# Substitutions in a minibinder against a Bacillales carrier domain-containing protein

The target is a carrier domain-containing protein from Bacillales.

Target sequence: MKIDDIESLEEYLKKTINHILERSLENTGYQNLTSDGLDSLMIVSLVVTLEEDLGISFSDDHLMIDNFDNIDNIIKVLINYYGVLNLNEI

Starting minibinder: NKEEEEEEEEEEEEEEERMERIIRRAIRLFIIFLIRYYGISSDELKEILESIDDLDTEEIIKILKNLLGEDEILRELYDRLLEFLDEIRKRYQ

Co-folded model of the target and the binder:
């Protein structure tokens, strides 16, 4: 899967999260991941998966549950700190 | 032939090293989250984090079993970690 815009990144993240949870969330679930069952060990699984698939290495400072509370926060961290998508290229 | 055997051995070693780095990364993240969100503050866990690249992963797993094994909730987290590590190993077989 080629990830070259925010929509494709969001779709990739939804598929990855659903795989880890072993179920598909409703749209409101992606805005409240930890309330909908994403726990700390699932976040470990998500982080490892993202690092391998995207070729990044999360800083310990970004490994907070708050960054994984919803899909928008995950996207912001990936774009702003790890250059995923190369938006604005800087 | 010899060049093909050497190339295949290098590829197998690179995959094994990659798998080991992913396993160590998963263990490191698990320990970070144990400390931050389950309130398990231990000099042993902090020493593991500082030396994760130098310790044998089987030794780390044994230490975690001893630290977590008597509490029902923590043992469940340990068992789930082992399941995730096993999934990683299966990807590289």

All structures and binding effects described here were predicted by computer, not measured in a laboratory.

## Round 1: I32M/Y38F

I32M/Y38F scored level with the starting design, which remained the reference, the best design so far. In binder helix 1, the longer M32 settled against target D60 and L63, but binder L29 lost L63, so one contact may have offset another. Loop residue 38 only grazed target S40, with or without its hydroxyl.

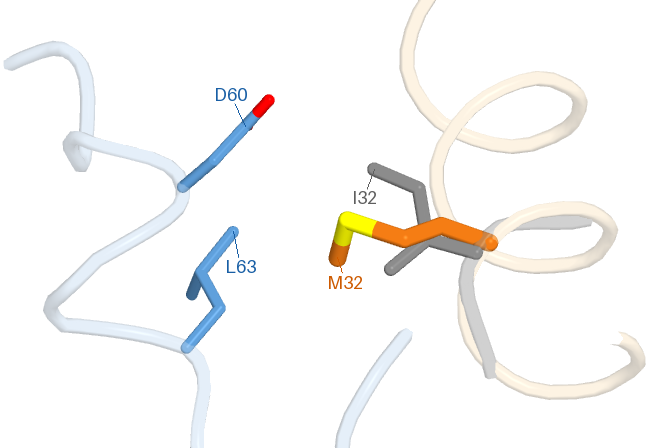
I32M beside target D60 and L63, with the old side chain gray, the new one orange and target residues blue. The close-ups each come from a single predicted structure, whose polar contacts are dashed; a bond that most other predictions lack is treated as absent in the text.

## Round 2: A26V/R36K

A26V/R36K, both in helix 1, made no appreciable difference in silico and was not kept. V26 pressed against target V48, which alanine had only brushed, while binder F30 and F84 lost contacts. R36 had hydrogen-bonded to the backbone of target D60 and L63; lysine, also a long, positive donor, retained the L63 bond.

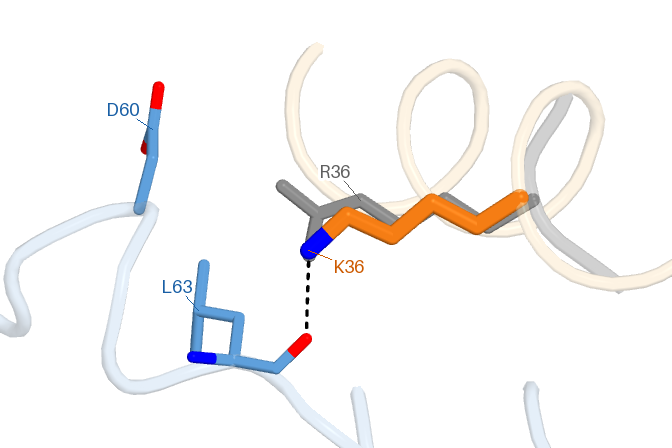
R36K with target D60 and L63.

## Round 3: L29R/R36N/F84W

L29R/R36N/F84W was a poorer predicted binder than the reference. Binder L29, in helix 1, had covered target V44, V47 and L63. Arginine gave up V44 and formed salt bridges with target E51 and D60. The short N36 lost its backbone bonds, while W84 in helix 4 spread onto target L41 and V44. The added contacts may not have repaid the cost of placing a charge on a hydrophobic patch.

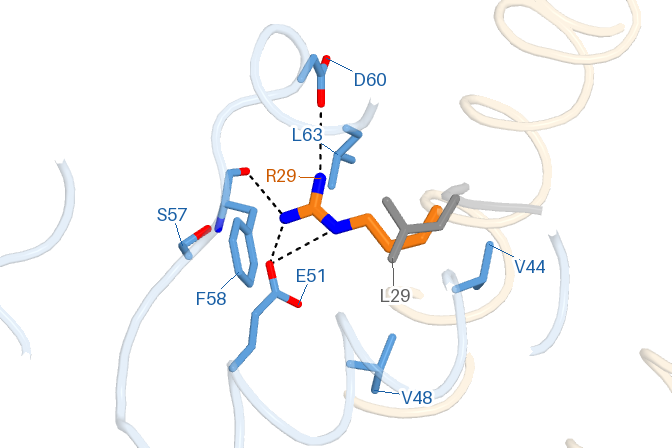
L29R among target V44, V48, E51, S57, F58, D60 and L63.

## Round 4: L29E/R80E

L29E/R80E scored far below the reference, and the binder could not be placed reliably. Glutamate replaced both the leucine on the target's hydrophobic patch and the helix 4 arginine that had paired with target D39. Charge burial and repulsion from this acidic target are both plausible causes.

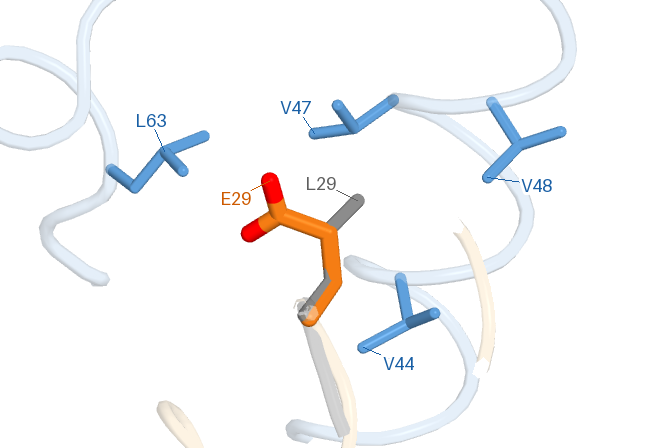
L29E laid onto the earlier design's pose, near target V44, V47, V48 and L63.

## Round 5: F30V/R36H

F30V/R36H underperformed in silico. In helix 1, the smaller V30 touched target V44 instead of L41. H36 made no lasting contact, and its neighbor Y37 lost a hydrogen bond to the backbone of target I65, suggesting a looser hold on that stretch of the target.

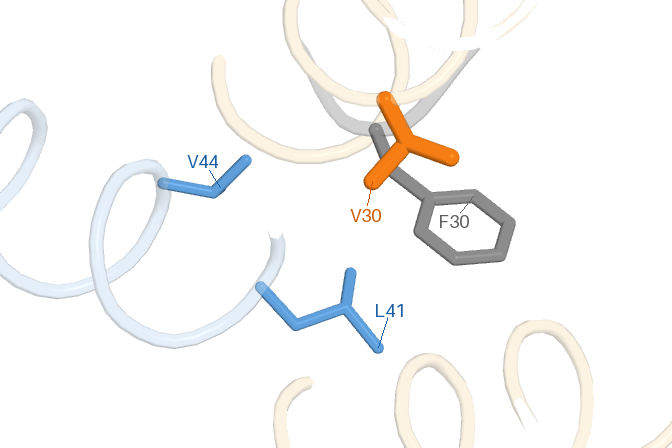
F30V with target L41 and V44.

## Round 6: L29I/F84M

L29I/F84M was a better predicted binder and became the reference. I29 kept target V44 and V47 but released L63. The flexible M84 lay against target L41, V44 and S45, where phenylalanine had met S45 and V48. Farther along helix 4, binder R91 gained a hydrogen bond to target T49, and binder Y92 reached target E52. That helix may have seated more closely, though neither substitution was tested alone.

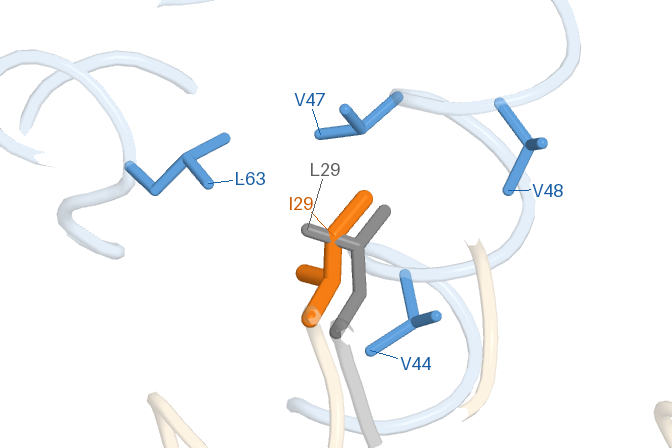
L29I with target V44, V47, V48 and L63.

## Round 7: R25L/F30H

R25L/F30H scored far below the new reference, and the binder shifted position. In helix 1, R25 had formed a salt bridge with target E51 and a hydrogen bond to the backbone of target F58. Leucine can make neither, and it moved onto target V44, V47 and L63 while binder R21 took over those polar bonds. The more polar H30 left target L41 and merely skimmed S40.

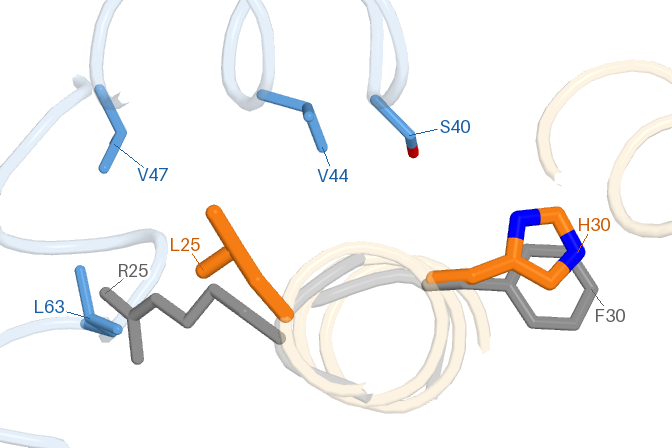
R25L/F30H with target S40, V44, V47 and L63, the old binder laid onto the new pose.

## Round 8: L81K/R91V/Y92M

L81K/R91V/Y92M was predicted to destabilize the complex greatly. All three helix 4 positions disengaged: 81 from target L41, 91 from its hydrogen bond to T49 and salt bridge with D53, and 92 from E52. Lysine is a poor match for a leucine surface, and valine cannot replace arginine's polar bonds.

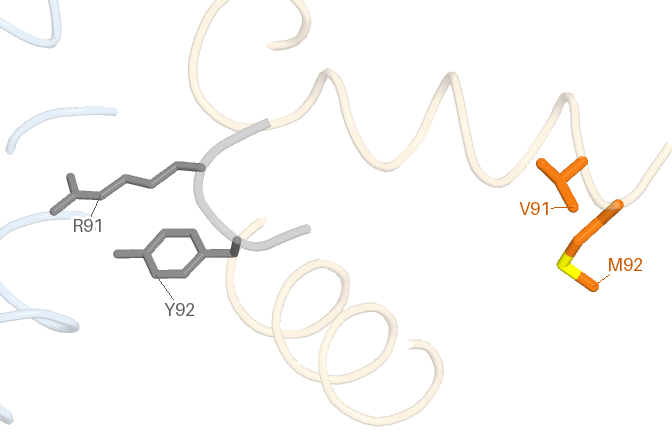
R91V/Y92M, with the old binder laid onto the new pose and no target residue near enough to draw.

## Round 9: I22E/R28E/R80K

I22E/R28E/R80K underperformed the reference in silico. In helix 1, binder E22 still touched target V48 and E52 but brought like charges together, and binder E28 forfeited arginine's salt bridge with target D60. K80 preserved the contacts with target D39 and L41, making the new negative charges the likelier problem.

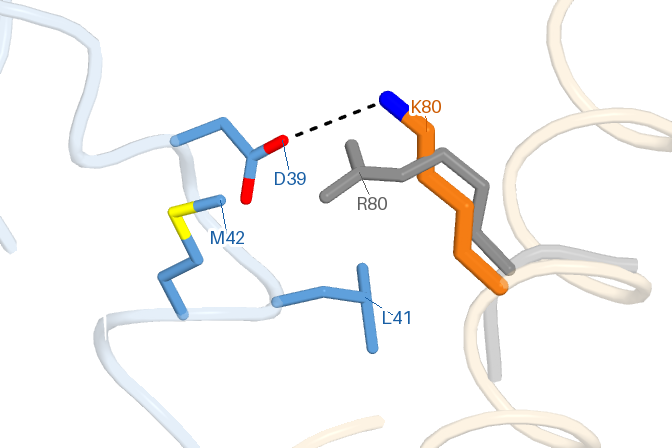
R80K with target D39, L41 and M42.

## Round 10: R25L/R36Q/Y37E

R25L/R36Q/Y37E was a much poorer predicted binder. L25 stayed against target V48 and E51, without arginine's polar bonds. Q36 held the backbone of target L63 but not D60, and binder E37 touched target I65 without tyrosine's hydrogen bond. Helix 1 thus shed polar anchors and positive charge together.

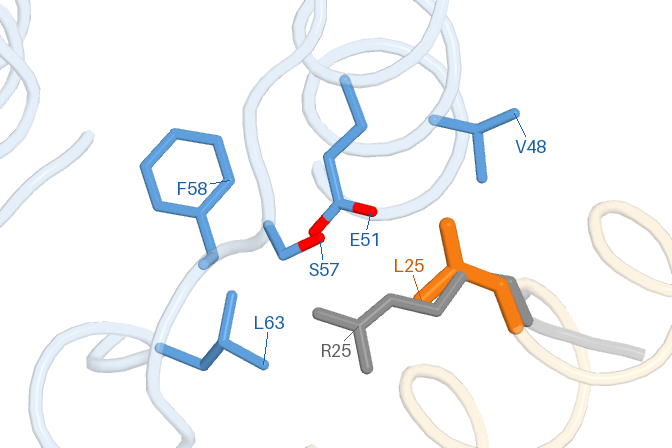
R25L with target V48, E51, S57, F58 and L63.

## Round 11: R25Y/F30L

R25Y/F30L scored well below the reference, by a large margin. Y25 scarcely reached target E51 and made no bond to the F58 backbone, whereas L30 maintained contact with target L41. This points toward the loss of R25, although binder I22 and M84 also lost hydrophobic contacts.

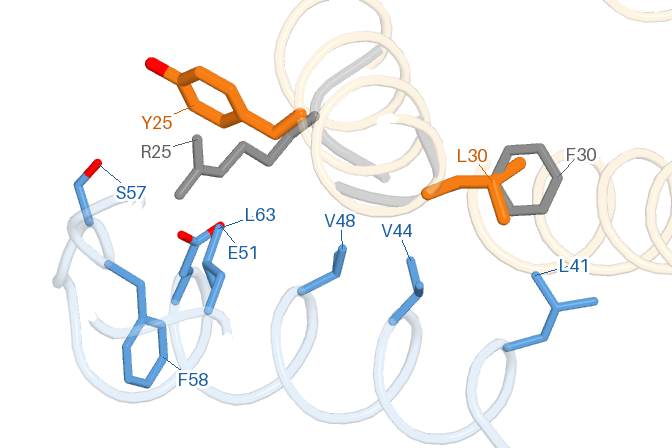
R25Y/F30L with target L41, V44, V48, E51, S57, F58 and L63.

## Round 12: I32A/R80M

I32A/R80M was predicted to destabilize the complex. A32 lost only faint contacts with target D60 and L63. M80 still leaned on target L41 but could not pair with D39, suggesting that charge matters here as well as length.

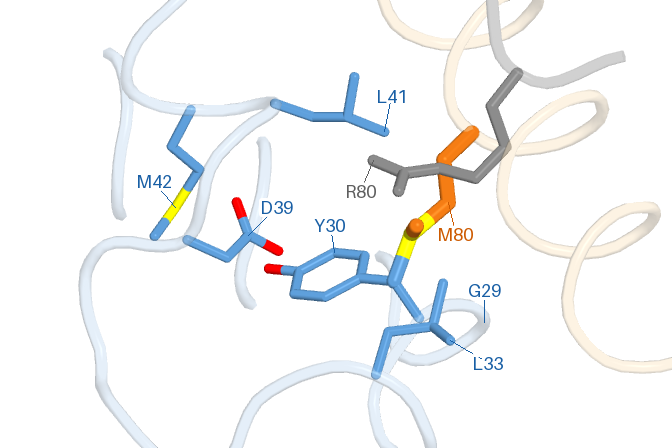
R80M with target G29, Y30, L33, D39, L41 and M42.

## Round 13: R28Y/I29Y/R36V

R28Y/I29Y/R36V underperformed badly in silico. Y28 traded the salt bridge with target D60 for a hydrogen bond, and V36 lost the backbone bonds. Y29 spread across the target's hydrophobic patch and hydrogen-bonded to E51 and the F58 backbone, the partners of binder R25. Crowding of R25 or the removal of two arginines may have outweighed these new contacts.

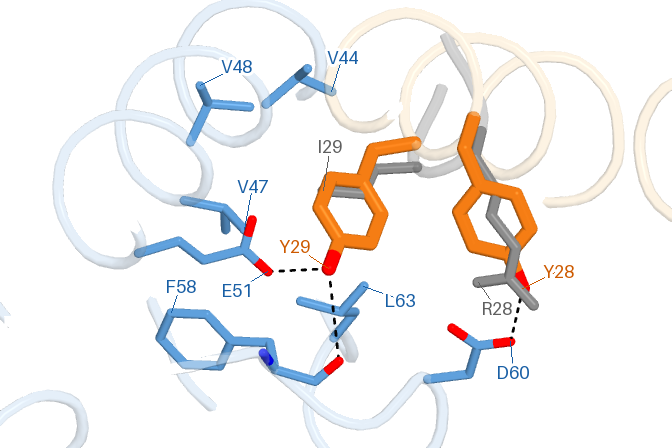
R28Y/I29Y with target V44, V47, V48, E51, F58, D60 and L63.

## Round 14: I22F/M84L

I22F/M84L scored below the reference. F22 met target V48 and E52 as isoleucine had, while the branched L84 no longer reached target L41. Binder R18 also lost its salt bridge with target E52, and binder R91 its hydrogen bond to target T49, perhaps because the ring disturbed that end of the interface.

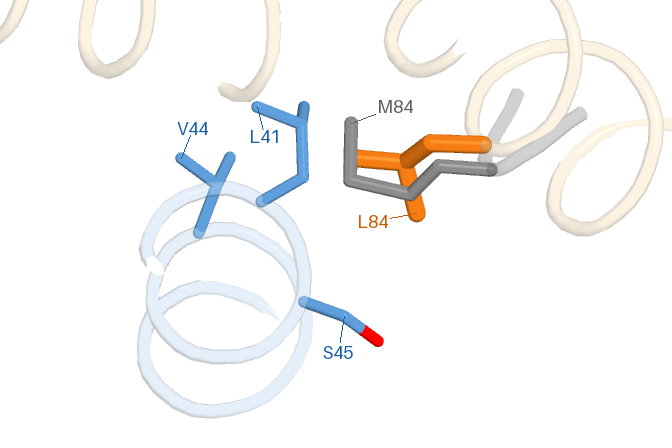
M84L with target L41, V44 and S45.

## Round 15: F30W/F33Q/R36G

F30W/F33Q/R36G was a far poorer predicted binder. Binder F33, in helix 1, had nestled among target I43, V44, L63 and I65. Glutamine exchanged this hydrophobic fit for contact with target S40 and a bond to the L63 backbone, probably a poor trade. G36 had no side chain to offer and can weaken a helix, while W30 stayed on target L41.

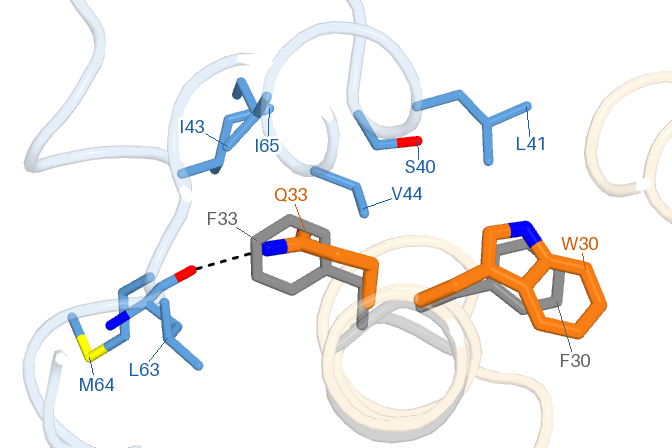
F30W/F33Q with target S40, L41, I43, V44, L63, M64 and I65.

## Round 16: I29T/L55K/L81F

I29T/L55K/L81F outperformed the reference in silico and replaced it. T29, branched like isoleucine but smaller, kept target V44 and V47 and regained L63. F81 lay on target L41 as leucine had. Binder Y38 and Y92 gained hydrogen bonds to target S40 and D53, respectively. Loop residue 55 had no stable target contact before or after, though lysine's charge might suit an acidic partner. The contacts do not single out a cause.

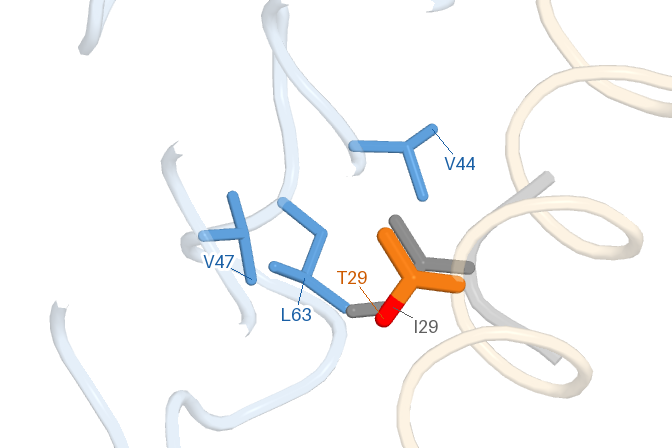
I29T with target V44, V47 and L63.

## Round 17: I22K/F30W

I22K/F30W scored below this latest reference. K22 formed a salt bridge with target E52, but binder R18 lost its own, so the pairing merely changed hands. W30 added target V44 to its L41 contact, while binder T29 lost target V47, possibly nudged by the larger ring.

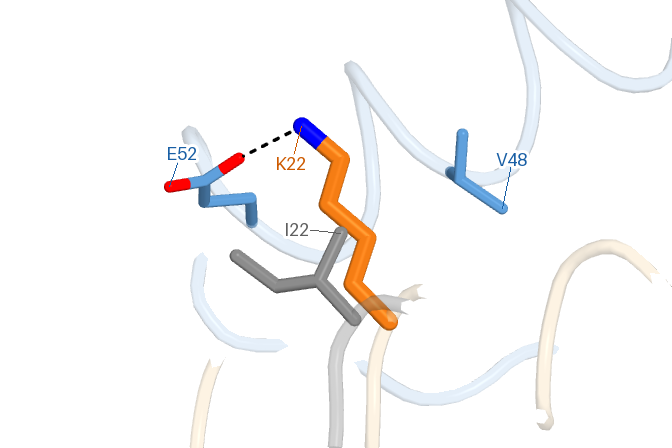
I22K with target V48 and E52.

## Round 18: F30W/R36Q

F30W/R36Q was predicted to destabilize the complex. W30 again spanned target L41 and V44, but the shorter, neutral Q36 formed neither of arginine's backbone bonds. Binder Y92 also lost its bond to target D53. Any benefit from the broader ring appeared too small to compensate.

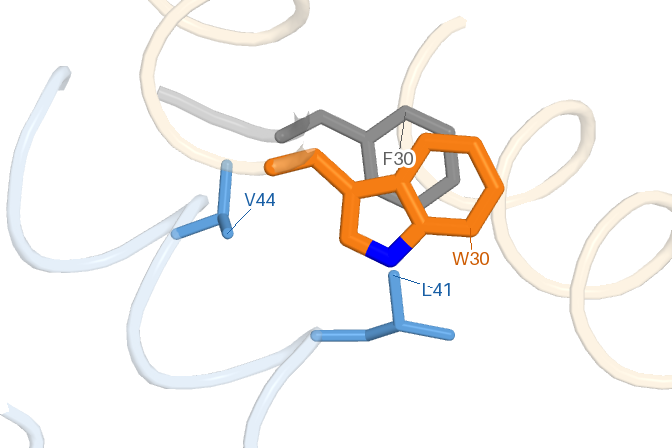
F30W with target L41 and V44.

## Round 19: I22K/A26M/R36Q

I22K/A26M/R36Q scored far below the reference. K22 again paired with target E52, and M26 leaned on target V44 and V48, which alanine had hardly reached. Q36 only brushed its target neighbors, and binder Y37 lost its bond to the backbone of target I65. The bulky methionine may have displaced helix 1, compounding the loss of R36.

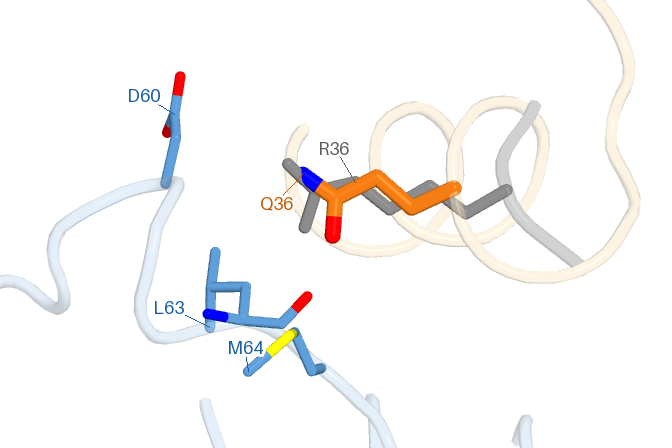
R36Q with target D60, L63 and M64.

## The resulting design

The best design came from round 16 and carried L29T/L55K/L81F/F84M relative to the start. It was a far better predicted binder than the starting design, with a confidently modelled interface.

Final sequence: NKEEEEEEEEEEEEEEERMERIIRRAIRTFIIFLIRYYGISSDELKEILESIDDKDTEEIIKILKNLLGEDEILRELYDRFLEMLDEIRKRYQ

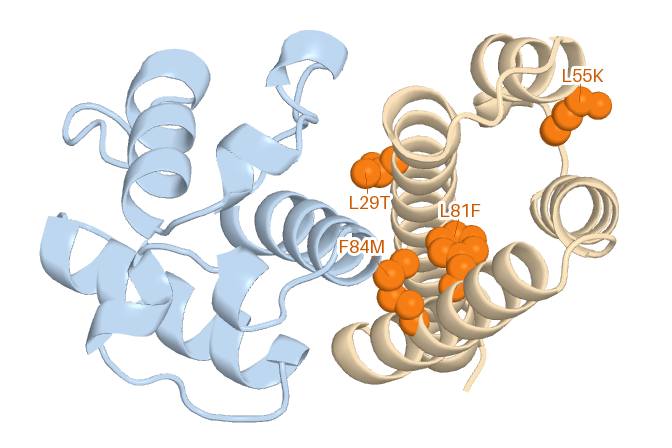
The whole final complex, with the target pale blue, the binder pale orange and side chains that differ from the start as orange spheres.

## What this target wants from a binder

The predictions favor close hydrophobic packing ringed by positive charges and hydrogen-bond donors. Because substitutions always came in groups, individual preferences are inferences.

At the center, they favor a compact, uncharged residue at binder position 29, against target V44, V47 and L63, and phenylalanine at 33, beside target I43, V44, L63 and I65. Binder F30, F81 and M84 cover target L41, with the methionine also reaching V44 and S45.

Around the edge, they favor arginine at binder position 25 for target E51 and the F58 backbone; every variant replacing it fell sharply. Binder R18, R28 and R80 pair with target E52, D60 and D39, respectively. Binder position 36 suits a long, positive donor for the target backbone at D60 and L63: only lysine appeared there in a variant that held level. Binder tyrosines 37, 38 and 92 bond to the target's I65 backbone, S40 and D53, respectively.

The predictions disfavor new acidic residues facing the target, charged or bulky side chains at binder position 29, and stripping polar groups from the end of helix 4. No variant replacing binder I22 or F30 matched its reference, and added contacts did not help when established anchors were lost along the way.